Student: The target is the 14 kDa phosphohistidine phosphatase, and the binder is a 66-residue minibinder.

Target sequence: MAAEQLSGIPSVDIDPDGVFKYVLIRVRPAGAMAAREIVRGHAWAEYHADIYDKTAAEIEKQGYDCECLGGGRISHQSKEKKIHVYGYSVGFGRAKHSVSTKILKDEYPDYAVTWADEGY

Starting design: GLSPEERRERLRDIVDAILIFIRRRERAGRIDAITRRAARLALRLSRESEARFYPGSQRLAQRLAQ

Computed backbone of the complex, before any changes:
Amino acid sequence: MAAEQLSGIPSVDIDPDGVFKYVLIRVRPAGAMAAREIVRGHAWAEYHADIYDKTAAEIEKQGYDCECLGGGRISHQSKEKKIHVYGYSVGFGRAKHSVSTKILKDEYPDYAVTWADEGY
Amino acid sequence: GLSPEERRERLRDIVDAILIFIRRRERAGRIDAITRRAARLALRLSRESEARFYPGSQRLAQRLAQ
């Protein structure tokens, strides 16, 4: 529905290697009914709040609304072509990792992408 | 018990939750004694956890802690 209205916002922006915090974010153009979920994860972030706030500030400047749908951790092993998402954010709650995995698989079609609810 | 690093990780999670709480309060226009006390707690616990804020979060917490 709103894919063209959301062009220029990558579905995935995660660091290339390591274990770091991630968030699942819903993005909606102002006044639109359609929304898209995106994945963001960065090793520079000690807090899920910081990933979300930085992303939201950038996206809202473009006229979109954002909502954090939860978080967790992501393990990205680019040499092995593996991504694993797990755990939760104490403040935002657990992301629906099955949704995050679908988004990640679309971006990394040659990867083994897995998830688990448990873990910290 | 928790190792010292495990305790610091737990403190970081608490700070994370407080940052989410105070941002919601600020967006709602509720900058009151509860919000200010929470901001002060976040600053104290971030020091104990030896974590660094993203600069916007640090400025927010410092501003609200006044």
């Amino acid at each position: 529905m709103a894919a063209e209205q959301l062009s220029g916002i990558p579905s995935v922006d995660i660091d290339p290697d390591g274990v770091f915090k991630y968030v699942l974010i819903r993005v909606r153009p102002a006044g639109a009914m359609a929304a898209r979920e995106i994945v963001r994860g960065h090793a520079w972030a000690e807090y899920h709040a910081d990933i979300y706030d930085k992303t939201a500030a950038e996206i809202e400047k473009q006229g979109y609304d954002c909502e954090c749908l939860g978080g967790g951790r992501i393990s990205h092993q680019s040499k092995e072509k593996k991504i694993h998402v797990y755990g939760y954010s104490v403040g935002f709650g657990r992301a629906k990792h099955s949704v995050s995995t679908k988004i990640l698989k679309d971006e990394y079609p040659d990867y083994a992408v897995t998830w688990a609810d448990e873990g910290y | 018990g928790l190792s010292p690093e495990e305790r610091r990780e737990r403190l970081r999670d608490i700070v994370d939750a407080i940052l989410i709480f105070i941002r919601r309060r600020e967006r709602a226009g509720r900058i009151d004694a509860i919000t200010r006390r929470a901001a002060r707690l976040a600053l104290r616990l971030s020091r104990e956890s030896e974590a660094r804020f993203y600069p916007g979060s640090q400025r927010l917490a410092q501003r609200l802690a006044q």

How does the starting design sit on the target?

Tutor: The predictions find no reliable placement for it. All the structures and binding effects we discuss are computed, and would take experiments to confirm.

Student: If we make Ala51→Gly in the binder, do we lose predicted affinity?

Tutor: No, we gain a great deal in the prediction. The binder now settles into a defined position, although Gly51, in a loop, only brushes the target's Glu46 and Tyr47. So little contact suggests an indirect effect: glycine permits backbone angles that alanine resists, which may let the loop fit. This design becomes the incumbent, the one we build on and compare against.

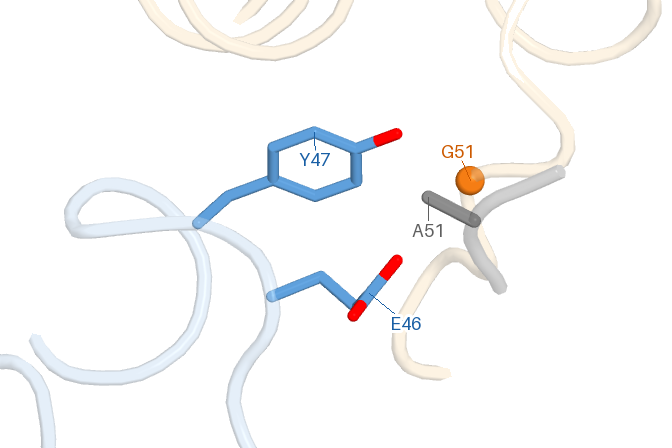
Ala51→Gly, with the old side chain in gray, the new residue in orange and the target's Glu46 and Tyr47 in blue. Here and below, any dashes link polar atoms that lie close in one sampled model; the discussion ignores those that don't recur across predictions.

Student: How does Ile20→Val/Tyr54→Gly stack up against the incumbent?

Tutor: Ahead of it on predicted binding, so both edits stay. In helix 1, Val20 still rests on the target's Gly91 and Phe92 but gives up Ala49, while the binder's Ala17 now meets the target's Val90. In the loop, Gly54 sheds the tyrosine's packing against the target's Trp44, Asp50 and Lys54, keeping the backbone hydrogen bond to Asp50. Smaller residues may let the binder seat better, though neither edit can be credited alone.

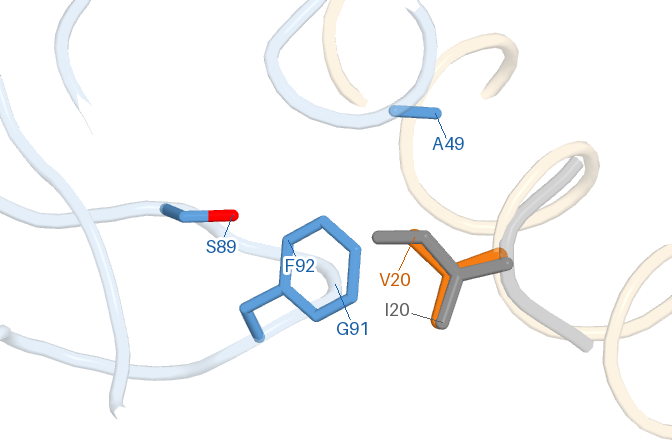
Ile20→Val beside the target's Ala49, Ser89, Gly91 and Phe92.

Student: Is binding gained or reduced in the prediction with Ser57→Arg?

Tutor: Predicted binding is sharply reduced. Ser57, in helix 3, hydrogen-bonds to the target's Asp50, which arginine hardly touches despite its opposite charge. The binder's Asp16 also loses its salt bridge to the target's Lys21, and the binder's Phe53 comes off the target's Tyr47. The long side chain probably disturbs the wider fit.

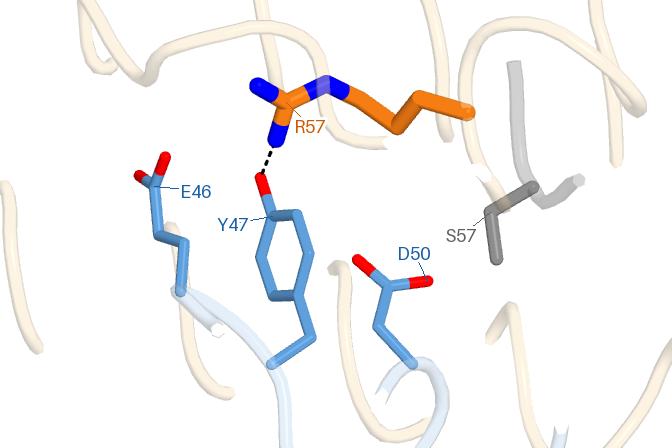
Ser57→Arg with the target's Glu46, Tyr47 and Asp50.

Student: True or false: with Phe53→His, the design is no longer expected to bind as well as the incumbent.

Tutor: True, it is predicted to bind far less well. Either ring at this loop position lies against the target's Tyr47, so the contacts don't explain the drop. Perhaps the more polar histidine makes a poorer packing partner.

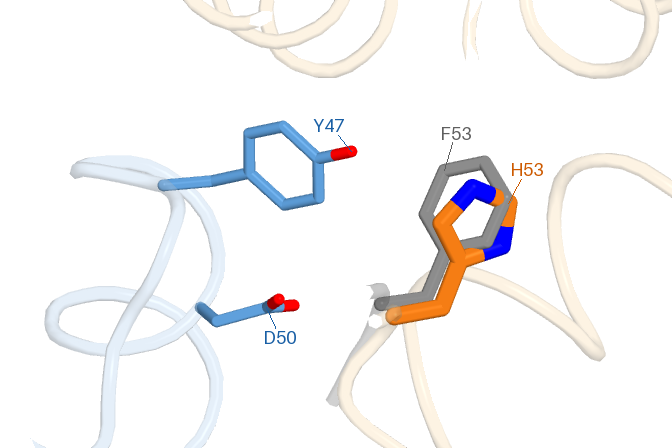
Phe53→His near the target's Tyr47 and Asp50.

Student: Would Arg37→Ala/Ser46→Asn help or hurt the interaction?

Tutor: It is predicted to help, and both of these helix 2 edits join the incumbent. Ser46 only grazes the target's Tyr47, whereas the longer Asn46 hydrogen-bonds to it. The binder's Arg52 also gains a hydrogen bond to the backbone of the target's Trp44. Position 37 has no lasting target contact either way, but its share cannot be separated out.

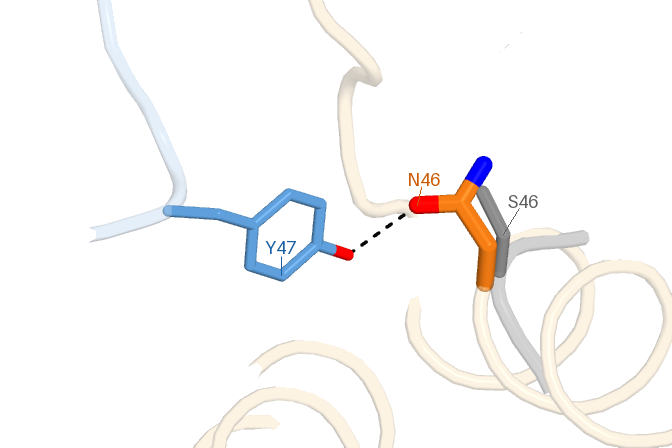
Ser46→Asn beside the target's Tyr47.

Student: Is modelled binding lost with Asp16→Glu/Phe53→Leu?

Tutor: Yes, it is predicted to decline. Asp16, in helix 1, nestles against the target's Tyr47 and His48, hydrogen-bonds to His48 and to the backbone of His48 and Ala49, and forms a salt bridge with Lys21. Glutamate, one carbon longer, keeps all but the salt bridge. Leu53 still meets the target's Tyr47, while the binder's Ala17 leaves the target's Val90. Either edit could be responsible.

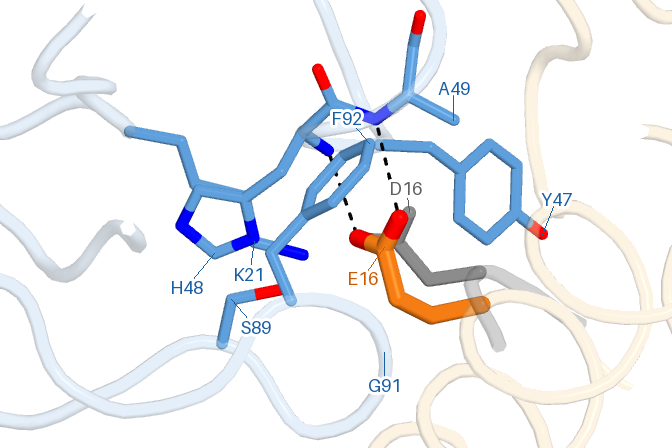
Asp16→Glu among target residues including Lys21, Tyr47, His48 and Ala49.

Student: If we make Val20→Ile/Gly51→Trp, do we lose predicted affinity?

Tutor: Yes, computed affinity falls steeply. Ile20 regains the target's Ala49, and Trp51, for all its bulk, only skims Glu46 and Tyr47. The binder's Arg23 gains packing against the target's Asp53, but its Arg52 loses hydrogen bonds to the target's Trp44 and Glu46, and its Arg12 ends up near the target's Lys21 and Arg73, which are also positive. The added bulk may shift the binder at the expense of its polar contacts.

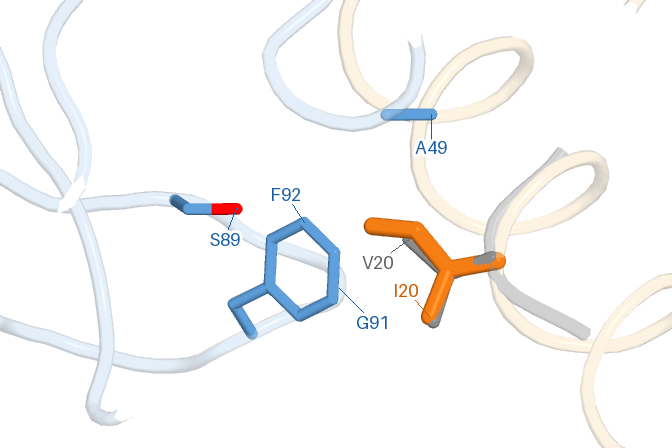
Val20→Ile with the target's Ala49, Ser89, Gly91 and Phe92.

Student: How does Val20→His compare with the incumbent?

Tutor: Far behind it on predicted binding. Histidine keeps the target's Phe92 but loses Gly91. The binder's Arg23 again leans on the target's Asp53, while its Asp16 loses the salt bridge and its Arg52 loses the bond to the target's Trp44. This spot seems to suit a compact, nonpolar side chain.

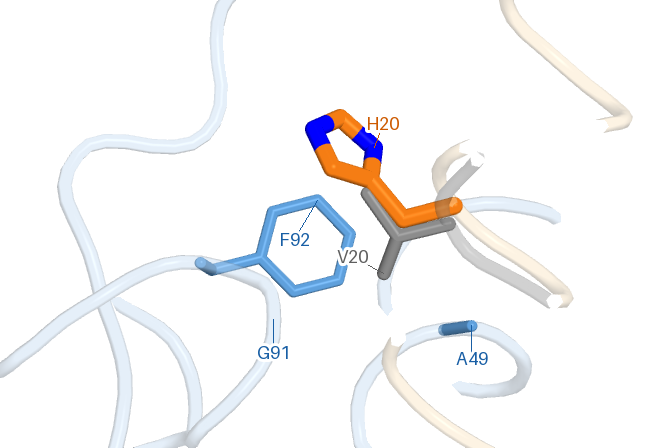
Val20→His near the target's Ala49, Gly91 and Phe92.

Student: Is computed binding gained or reduced with Asp16→Leu?

Tutor: Greatly reduced in the prediction, which no longer places the binder reliably. Leucine is similar in shape to aspartate, but its side chain can neither pair with the target's Lys21 nor accept hydrogen bonds from His48 and Ala49. Those polar contacts appear central.

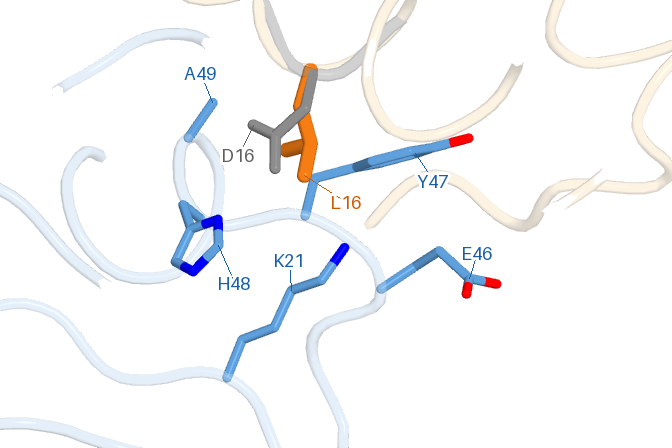
Asp16→Leu laid onto the earlier design's pose, with the target's Lys21, Tyr47, His48 and Ala49.

Student: True or false: with Asp16→Trp, predicted binding falls short of the incumbent's.

Tutor: True, by a wide predicted margin, and no clear binding position remains. The large ring removes the charge and probably cannot fit where aspartate tucks against the target's backbone.

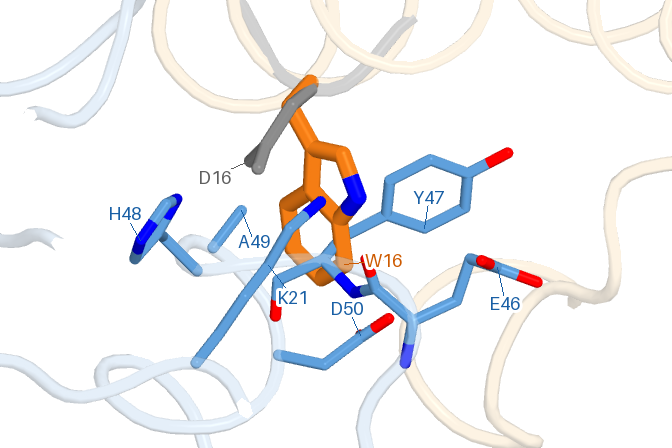
Asp16→Trp overlaid on the earlier design's pose, with the target's Lys21 and Glu46 through Asp50.

Student: Would Arg23→Asn/Glu50→Leu help or hurt?

Tutor: It is expected to hurt badly, leaving the binder's placement uncertain. Arg23, in helix 1, forms a salt bridge with the target's Asp53, which short, neutral asparagine cannot reproduce. The binder's Glu50, in the loop, has only a glancing contact with the target's Glu46. The lost charge pair is a plausible cause, but the edits come together.

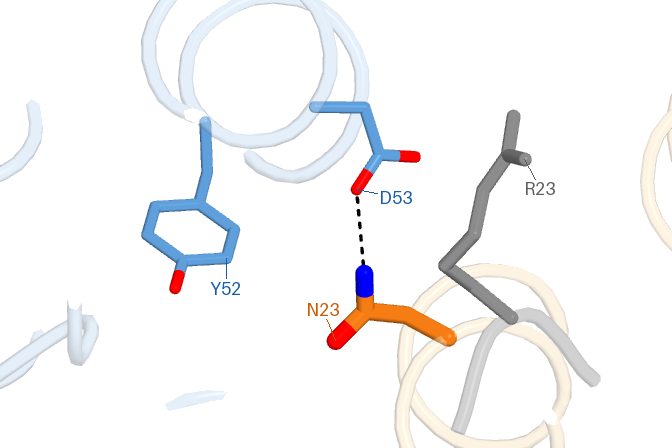
Arg23→Asn with the target's Tyr52 and Asp53.

Student: Is predicted binding lost with Asn46→Asp?

Tutor: Yes, modelled binding declines. The hydrogen bond to the target's Tyr47 survives, and the binder's Arg23 adds packing against the target's Asp53. However, the binder's Asp16 loses its salt bridge, and Arg52 its backbone hydrogen bond to the target's Glu46. An extra negative charge may be unwelcome near this acidic stretch of the target.

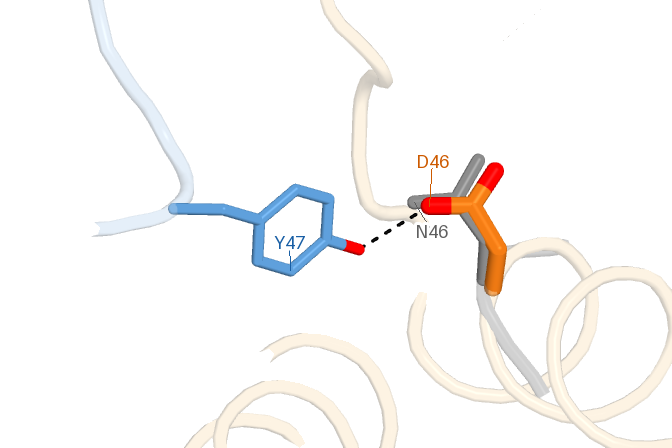
Asn46→Asp beside the target's Tyr47.

Student: If we make Asn46→Leu/Phe53→Gln, do we lose computed affinity?

Tutor: Yes, predicted affinity drops a long way, and the design has no dependable pose. Both original residues contact the target's Tyr47, one by a hydrogen bond and the other by packing. Making the polar partner oily and the oily partner polar may spoil both.

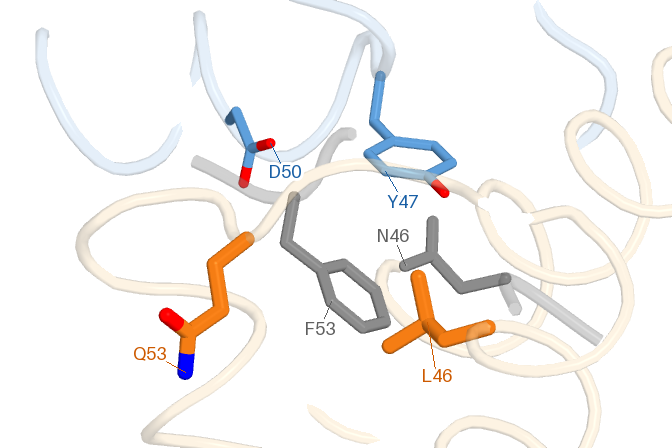
Asn46→Leu/Phe53→Gln with the target's Tyr47 and Asp50.

Student: How does Asp16→Thr/Gly56→Tyr stack up against the incumbent?

Tutor: Far behind in the prediction, with no settled placement. Threonine lacks the charge that pairs with the target's Lys21. Gly56, in helix 3, just reaches the target's Asp53, so tyrosine might crowd that spot, though this pair cannot establish it.

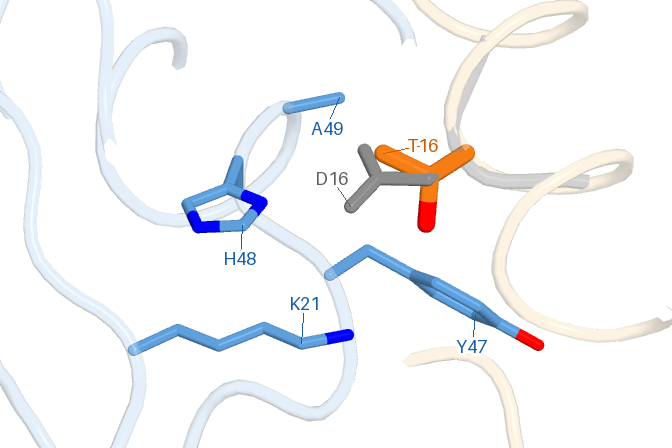
Asp16→Thr laid onto the earlier design's pose, with the target's Lys21, Tyr47, His48 and Ala49.

Student: Is modelled binding gained or reduced with Val15→Ile/Gly54→Met?

Tutor: Much reduced, the predictions say. Position 15, in helix 1, touches the target's Tyr47 either way. Met54 keeps the backbone hydrogen bond to the target's Asp50 and adds packing against Trp44 and Asp50. Yet the binder's Arg12 stops packing against the target's Glu46, and its Arg52 loses the bond to Trp44. Extra bulk may displace more useful contacts nearby.

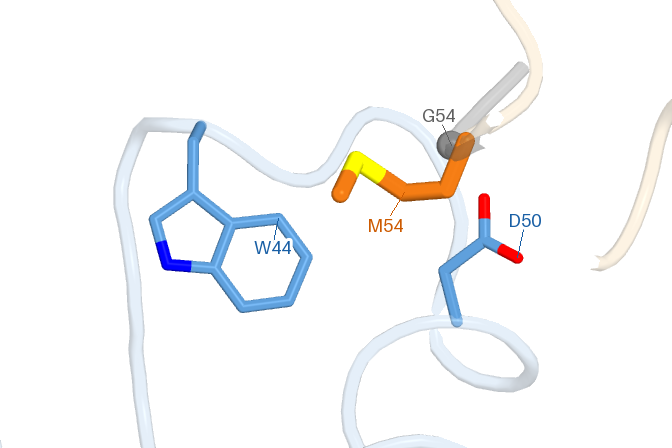
Gly54→Met near the target's Trp44 and Asp50.

Student: True or false: with Asp16→Ser/Val20→Leu, the design is predicted to bind less well than the incumbent.

Tutor: True, expected binding is far weaker, and the pose becomes uncertain. Serine cannot replace aspartate's salt bridge, and leucine may be too long for valine's place against the target's Gly91 and Phe92. Their separate costs are unknown.

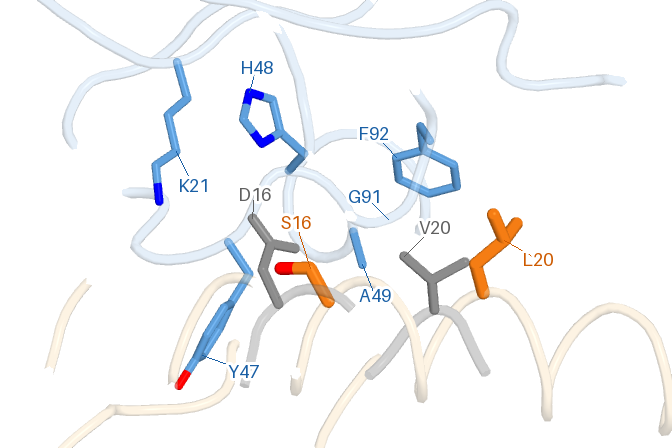
Asp16→Ser/Val20→Leu with target residues including Lys21, His48, Gly91 and Phe92.

Student: Would Ile18→Leu/Ser49→Ala help or hurt?

Tutor: Neither, really: predicted binding is about level, so the incumbent stays. Position 18, in helix 1, makes no consistent target contact with either side chain. In helix 2, Ala49 gives up only serine's faint touch on the target's Tyr47. Little at the interface changes.

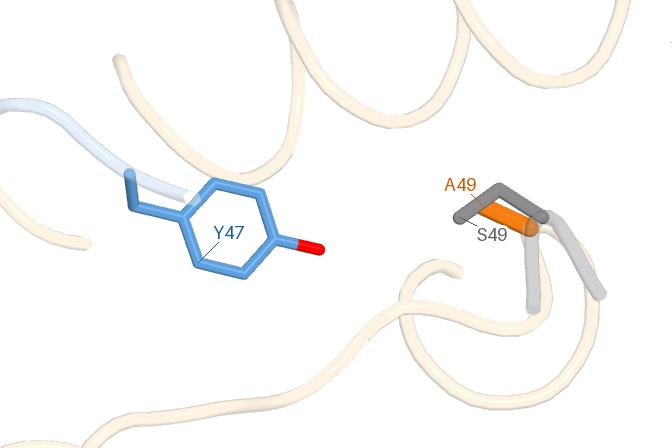
Ser49→Ala near the target's Tyr47.

Student: Is computed binding lost with Arg12→His/Phe53→Tyr?

Tutor: Yes, it is predicted to decline heavily. Arg12, in helix 1, lies against the target's Glu46 and Tyr47 and forms a salt bridge with Glu46. Histidine, shorter and mostly neutral, retains only Tyr47. Tyr53 keeps its packing against that same ring, but the binder's Arg52 loses its bond to the target's Trp44. Both the missing charge and the added hydroxyl could contribute.

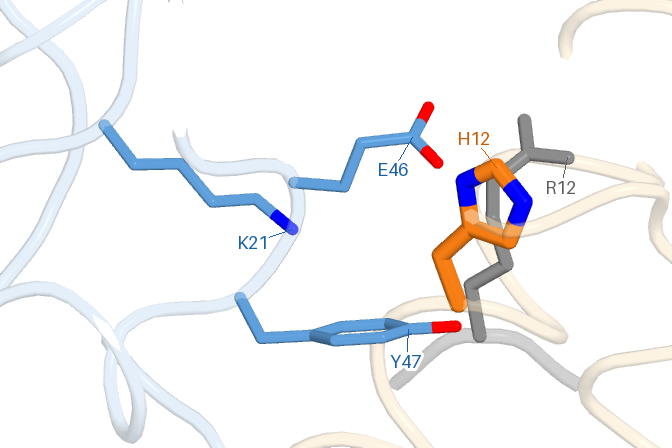
Arg12→His with the target's Lys21, Glu46 and Tyr47.

Student: Which design comes out best overall?

Tutor: The one carrying Ile20→Val/Arg37→Ala/Ser46→Asn/Ala51→Gly/Tyr54→Gly. It is predicted to bind far better than the start, with a confidently modelled interface.

Its sequence is: GLSPEERRERLRDIVDAILVFIRRRERAGRIDAITRAAARLALRLNRESEGRFGPGSQRLAQRLAQ

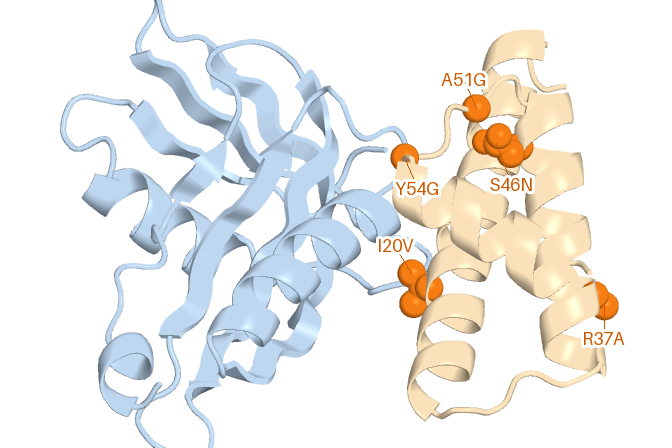
The final complex, with the target in pale blue, the binder in pale orange and the side chains that differ from the start as orange spheres.

Student: So what does this target want from a binder?

Tutor: The predictions favor aspartate at binder position 16, where it pairs with the target's Lys21 and hydrogen-bonds to His48 and Ala49. On the same helix, Arg12 and Arg23 offer long, positive side chains to the target's Glu46 and Asp53 respectively. Small, nonpolar Ala17 and Val20 cover the target's loop from Val90 to Phe92, and the binder's Asp13 hydrogen-bonds to the target's Tyr120.

They also favor surrounding the target's Tyr47 with hydrophobic Val15, Leu19 and Phe53, plus a neutral hydrogen-bond partner in Asn46. The binder's Arg52 holds the target's Trp44 and Glu46, while its Gly54 backbone and small, polar Ser57 engage the target's Asp50.

Designs fare worse in the predictions when they replace binder Asp16 or Phe53, remove the charge at 12 or 23, put an acid at 46, or add bulk at 20, 51, 54 or 57, though several of these lessons rest on paired edits. The favored binder keeps glycine at 51 and 54 and avoids extra packing that costs it hydrogen bonds or salt bridges.